Biochemist: The target is a DUF7344 domain-containing protein from Haloarculaceae.

Target sequence: MQITMTKTQHTANEGSTDSDLSVTTIFELLTSERRRRALQYLTQAVGAVPISDLADQLTLWEGEHTREQYERVCTSLFHVHLPKMADAGVVQYDPACETVHPQEAIEQITPYLELAGLSDR

Starting minibinder sequence: MSLAAIKAKLAEVEKYNELFKDDEDFKEAIRMFKNLLEAYQYPNLSERSKEMIEELVEAIYKFLMEKIENQ

Predicted starting complex, target first:
Amino acid sequence: MQITMTKTQHTANEGSTDSDLSVTTIFELLTSERRRRALQYLTQAVGAVPISDLADQLTLWEGEHTREQYERVCTSLFHVHLPKMADAGVVQYDPACETVHPQEAIEQITPYLELAGLSDR
Amino acid sequence: MSLAAIKAKLAEVEKYNELFKDDEDFKEAIRMFKNLLEAYQYPNLSERSKEMIEELVEAIYKFLMEKIENQ
């Protein structure tokens, strides 16, 4: 069931940011608490992650365990957060299979994410 | 960059908080700037962490100044 995400973003993004994210790009990824928590979860993942699993985890972290909140989280993931992460090259996502695959570049965010997490305590 | 320089940059951009009170990106950037300044002063931060805070603060400052200049 695992699907590579190369078909959705395969040439344009990876060619431009082979191994280095700019600090500006990293800052932009860190501006949303929901996106920071999504990145935190994804840095720990191996292989494709169902978006439903990510949405479940975000819903749990936000403390509201309702279908309405889950649907809001899913909506924001599909329309705002995953596109921004994919544009930065830190994930690839497959909207048809509703999975996301962390890319090597996500490792560059991890130390900055730890610093941004200090502000979230 | 020095602690005094970081404080001066924050004070400069904070002058515009009222002008941008309806801009959520501006407000979140100010909040992050303030929190990073606080973290910068922690006595147990590694040199690498201090450098990364300086880099983020610089990126935040540029972002805020671009909004101010395009106002």

Structural biologist: The structures and binding effects are computed rather than measured, so they may be mistaken.

Biochemist: Do M to K at binder position 32 and I to F at position 60 together reduce binding?

Structural biologist: Yes, predicted binding falls sharply. Originally, M32 rests against the target's F27 and L30, and I60 also meets that F27. The variant cannot be placed reliably. A charge on this hydrophobic patch, extra bulk, or both could be responsible. The starting design remains our template, the best so far.

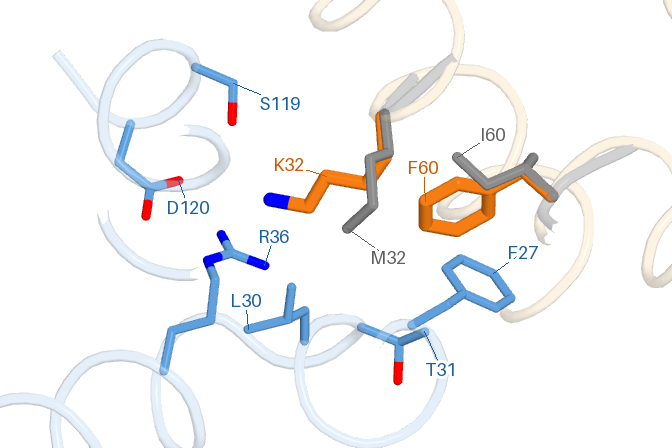
M to K at position 32 and I to F at position 60, overlaid on the earlier pose, with old side chains gray, new ones orange and target residues, including F27 and L30, blue. These views use one predicted model apiece and draw its polar contacts as dashes; a bond that most other predictions lack is treated as absent in the text.

Biochemist: Verdict on I to W at position 60?

Structural biologist: Detrimental, as modelled. Isoleucine fits against the target's F27, whereas tryptophan leaves no convincing binding arrangement. Its double ring may be too large.

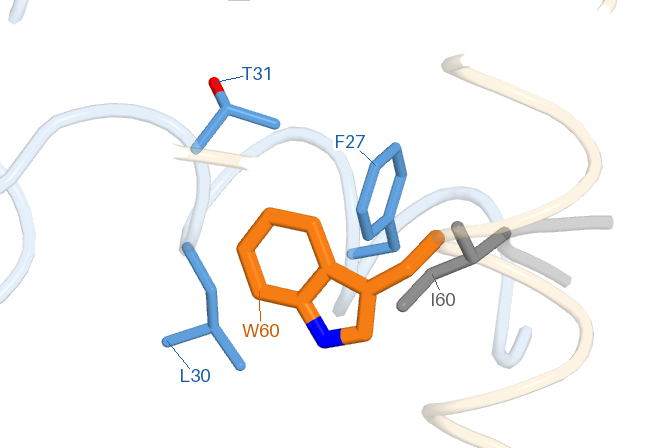
I to W at position 60, with target F27, L30 and T31.

Biochemist: Is the interaction likely to be reinforced by E to R at position 28?

Structural biologist: No, it is predicted to be undermined. Glutamate forms a salt bridge with the target's R36; with arginine, the binder's placement becomes uncertain. The two positive charges plausibly repel.

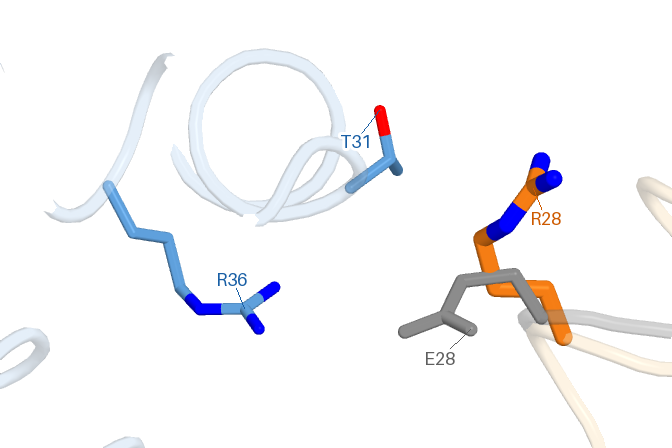
E to R at position 28, with target T31 and R36.

Biochemist: Assess whether F to L at position 63 damages binding.

Structural biologist: It does; predicted binding suffers badly. Phenylalanine lies against the target's F27, and leucine yields no dependable complex. Both are hydrophobic, so the ring's reach or flat face probably matters.

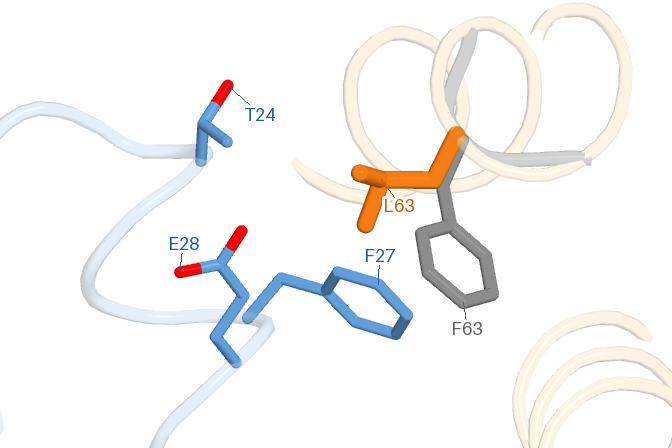
F to L at position 63, overlaid on the earlier pose, with target T24, F27 and E28.

Biochemist: Tell me whether N to E at position 35 with E to Q at position 55 improves affinity.

Structural biologist: No, computed affinity drops. The binder's N35 has no consistent partner, while its E55 touches target V23 and hydrogen-bonds to target Y112. The variant has no clear docking position, and I cannot separate the two effects.

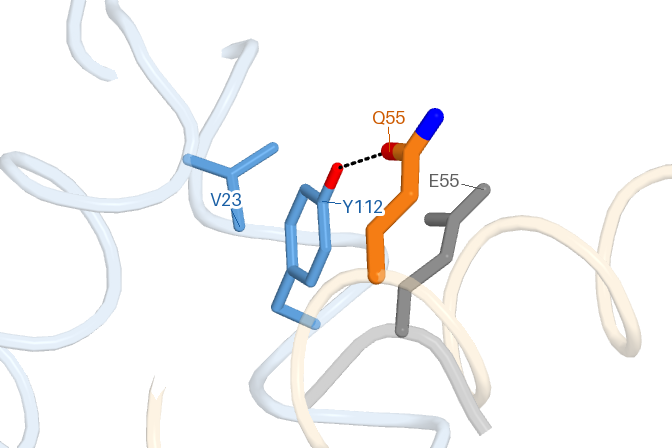
E to Q at position 55, with target V23 and Y112.

Biochemist: Does E to T at position 55 reduce binding?

Structural biologist: Yes, the prediction is weaker binding. Glutamate's contacts with target V23 and Y112 give way to an uncertain placement. Threonine may be too short, and its branching near the backbone generally suits helices poorly.

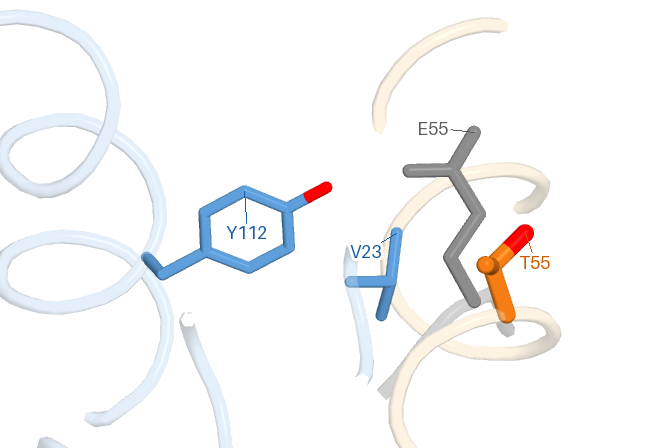
E to T at position 55, with target V23 and Y112.

Biochemist: Verdict on R to K at position 31 with S to Q at position 49?

Structural biologist: Beneficial in the prediction, and this becomes the template. Arginine sits near the target's similarly charged R36, while lysine has no regular partner. Glutamine settles against target L115, which serine only grazes. Less repulsion or better packing could explain the gain, which comes despite binder E28 losing its salt bridge.

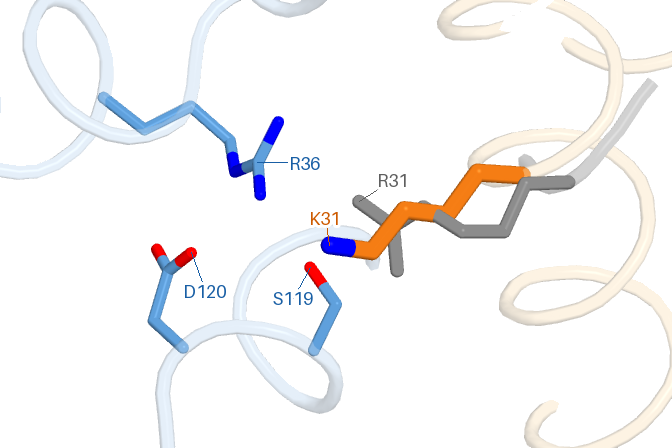
R to K at position 31, with target R36, S119 and D120.

Biochemist: Is I to A at position 60 likely to reinforce the interaction?

Structural biologist: Yes, a large gain is expected, so alanine joins the template. It still touches the target's F27, and the binder's M32 and E38 now reach target A116 and S119, respectively. A smaller side chain seems to let the binder seat more closely.

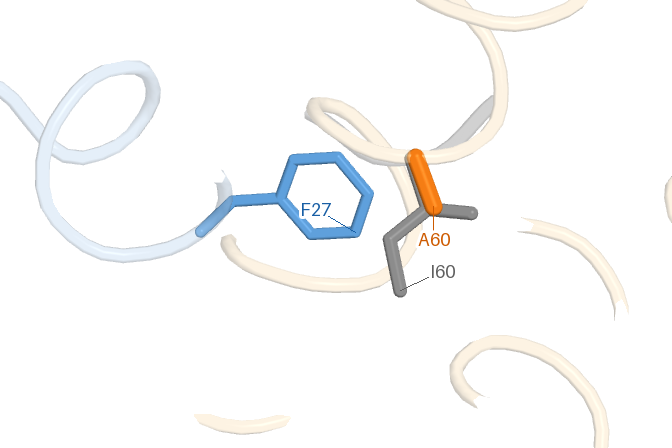
I to A at position 60, with target F27.

Biochemist: Assess whether Q to M at position 49 damages binding.

Structural biologist: It does; modelled binding suffers. Both residues lie against target L115, and the binder even adds contacts, from A29 to target F27 and from A59 to target V23. The contacts don't explain the decline.

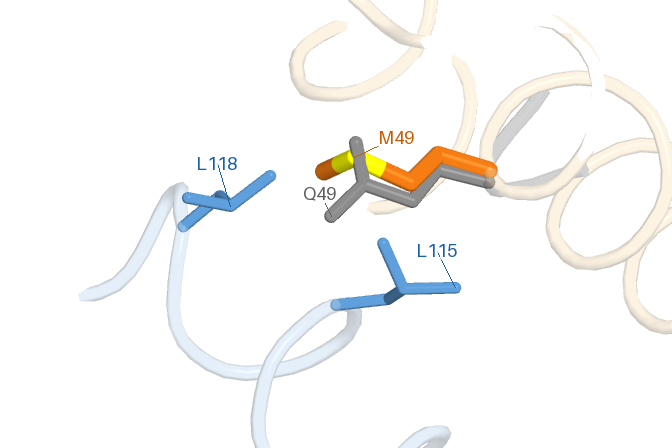
Q to M at position 49, with target L115 and L118.

Biochemist: Does affinity improve with L to K at position 56 and F to M at position 63?

Structural biologist: No, predicted affinity drops steeply. L56 nestles among the target's F27, L30 and Y112, and F63 adjoins that same F27. No trustworthy arrangement emerges for the variant. Burying a charge and removing a ring could each contribute.

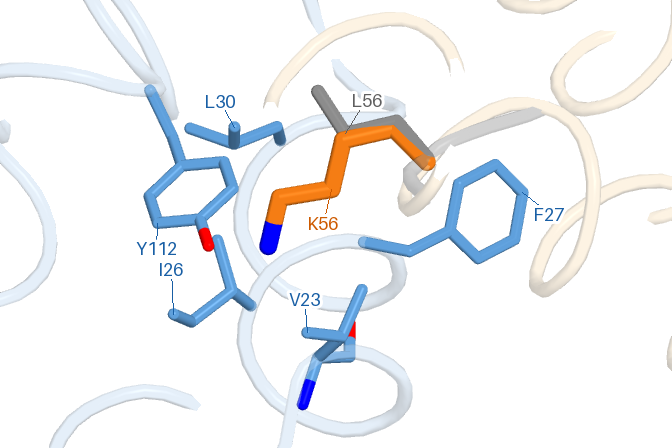
L to K at position 56, overlaid on the earlier pose, with target residues including F27, L30 and Y112.

Biochemist: Does M to A at position 32 reduce binding?

Structural biologist: No, predicted binding holds. Methionine reaches target F27, L30, R36 and A116, while alanine touches F27 and T31. A small nonpolar residue apparently suffices, though the template keeps methionine.

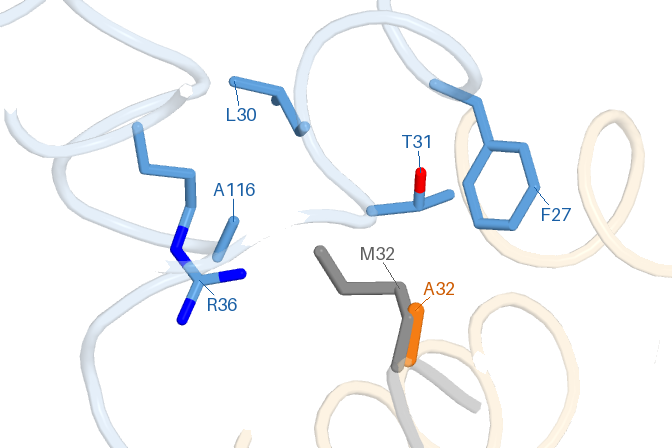
M to A at position 32, with target F27, L30, T31, R36 and A116.

Biochemist: Verdict on E to W at position 55?

Structural biologist: Neutral, as computed, so glutamate stays. Tryptophan keeps the contact with target V23 but gives up the hydrogen bond to target Y112. That bond looks dispensable here, perhaps because a broad ring offers packing that threonine cannot.

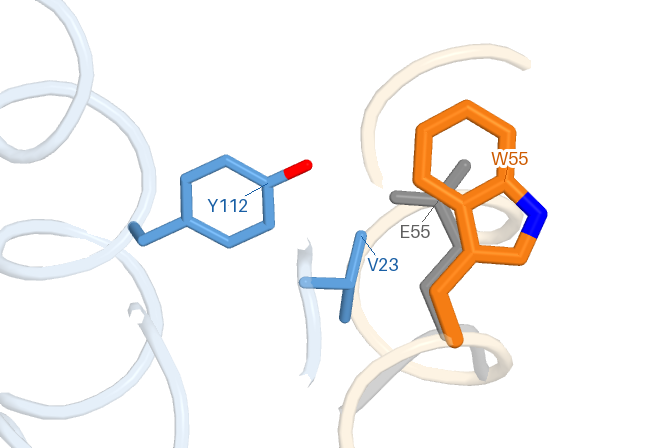
E to W at position 55, with target V23 and Y112.

Biochemist: Is the interaction likely to be reinforced by L to D at position 56?

Structural biologist: No, it is predicted to be severely undermined. Leucine fits among target F27, L30 and Y112. With aspartate the binder docks differently, the new residue touching and hydrogen-bonding to target H79. The original hydrophobic site probably cannot repay the cost of stripping water from a charge.

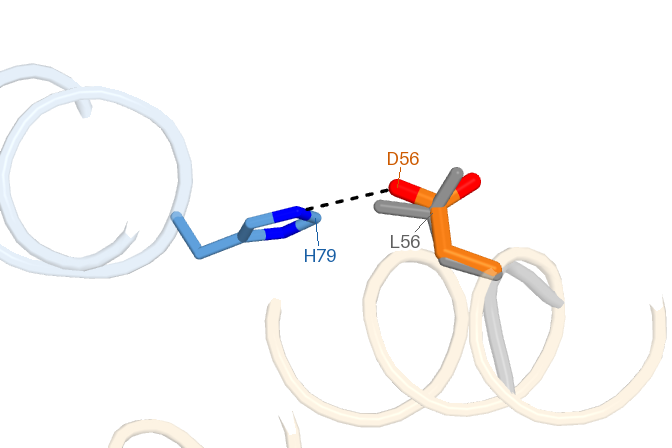
L to D at position 56, with the old binder overlaid on the new pose beside target H79.

Biochemist: Assess whether Q to I at position 49 damages binding.

Structural biologist: It does; computed binding suffers greatly. Isoleucine only brushes target L115, where glutamine makes steady contact. Target S119 also loses a backbone hydrogen bond with binder N35 and its contact with binder E38. The shorter, branched side chain may disturb how this edge sits.

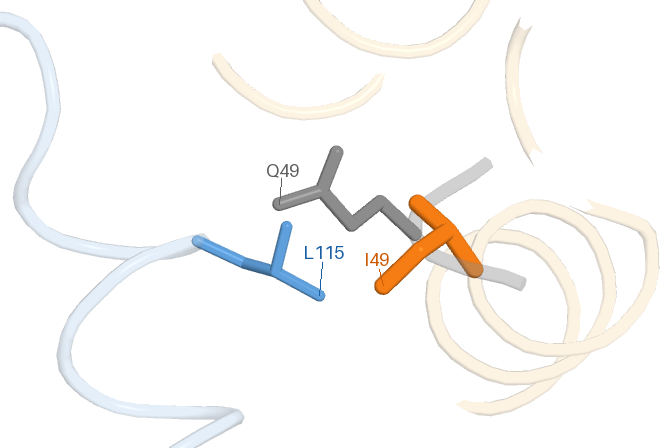
Q to I at position 49, with target L115.

Biochemist: Tell me whether A to M at position 60 improves affinity.

Structural biologist: No, expected affinity drops a long way. Either residue touches target F27, but binder M32 now loses target A116. Together with isoleucine and tryptophan, this suggests that bulk here props the surfaces apart.

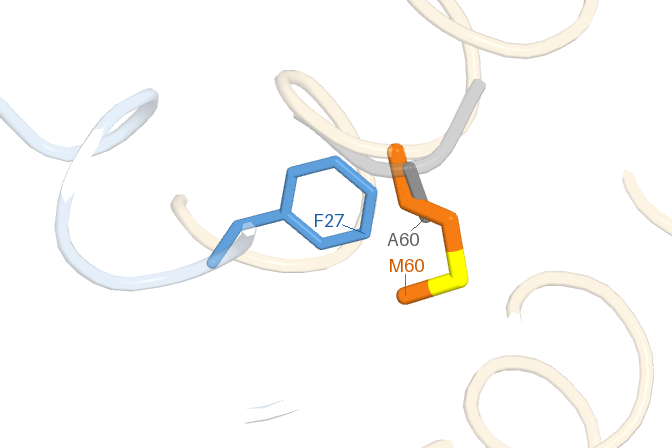
A to M at position 60, with target F27.

Biochemist: Does M to F at position 32 reduce binding?

Structural biologist: No, it increases predicted binding, and the template takes it. Phenylalanine retains target F27, L30, R36 and A116 and adds T31, probably filling the patch more fully. Binder E28 now meets target S32, and binder K31 forms a salt bridge with target E33, although binder N35 loses its packing against target S119.

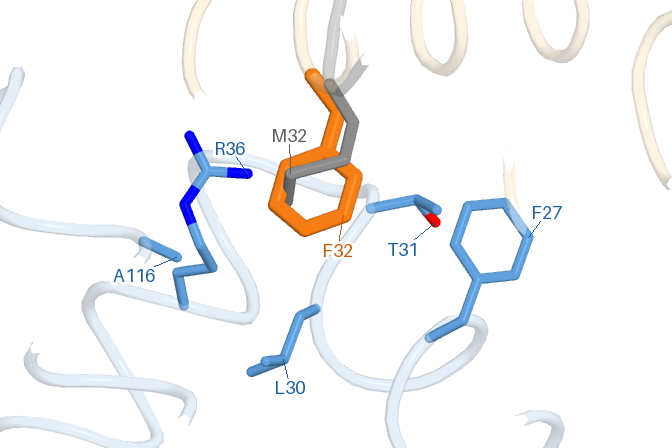
M to F at position 32, with target F27, L30, T31, R36 and A116.

Biochemist: Verdict on N to I at position 35?

Structural biologist: Predicted to be neutral, so asparagine stays. It skims target R36, S119 and D120, whereas isoleucine rests on target A116. Binder K31 loses its salt bridge, which may offset the new packing.

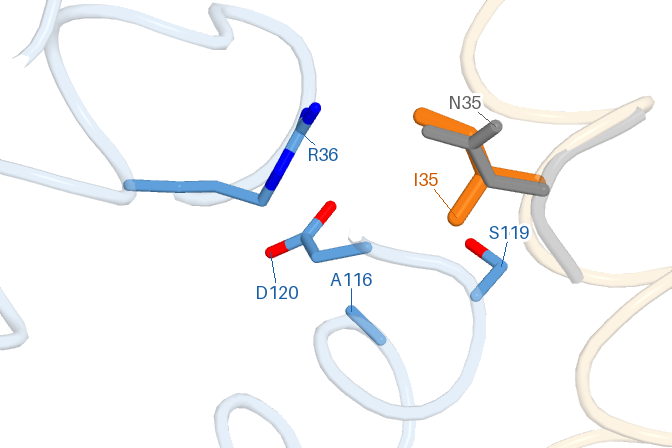
N to I at position 35, with target R36, A116, S119 and D120.

Biochemist: Is E to T at position 28 likely to reinforce the interaction?

Structural biologist: No, it is expected to stay much as it is, and the template is unchanged. Glutamate touches target S32, and threonine touches target T31 instead. With the salt bridge to target R36 already gone, the negative charge appears unnecessary.

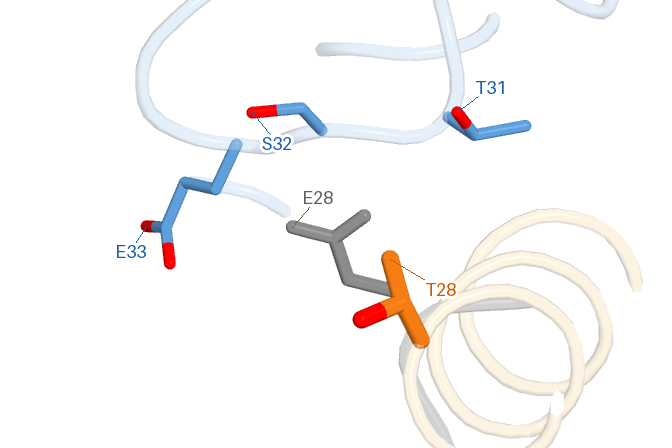
E to T at position 28, with target T31, S32 and E33.

Biochemist: Which design ranks best overall?

Structural biologist: The one carrying R to K at position 31, M to F at position 32, S to Q at position 49 and I to A at position 60. Its predicted binding is far better than the starting design's, and its interface is modelled confidently.

Its sequence: MSLAAIKAKLAEVEKYNELFKDDEDFKEAIKFFKNLLEAYQYPNLSERQKEMIEELVEAAYKFLMEKIENQ

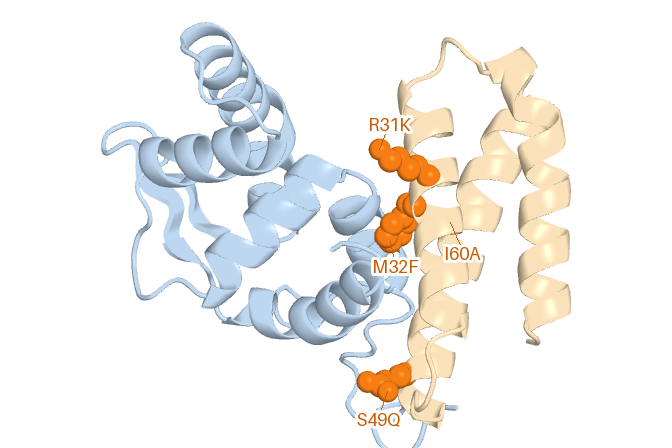
The final complex, with the target pale blue, the binder pale orange and side chains that differ from the start as orange spheres.

Biochemist: What does this target want from a binder?

Structural biologist: The predictions favor a closely fitted hydrophobic face around the target's F27, built from the binder's second and third helices. That means phenylalanine at 63, leucine at 56, a small alanine at 60 and preferably phenylalanine at 32, where methionine and alanine are tolerated.

Alongside, the binder's Q49, M52 and I53 cover target L115, and its A39 and Y42 meet target L118. Of these, only position 49 is varied, and glutamine is favored. Binder position 55 accepts glutamate or tryptophan against target V23, while lysine at 31 can pair with target E33.

On the binder, the predictions argue against charge at 56, bulk at 60, leucine at 63, isoleucine or methionine at 49, threonine at 55, and arginine at 28 beside the target's R36.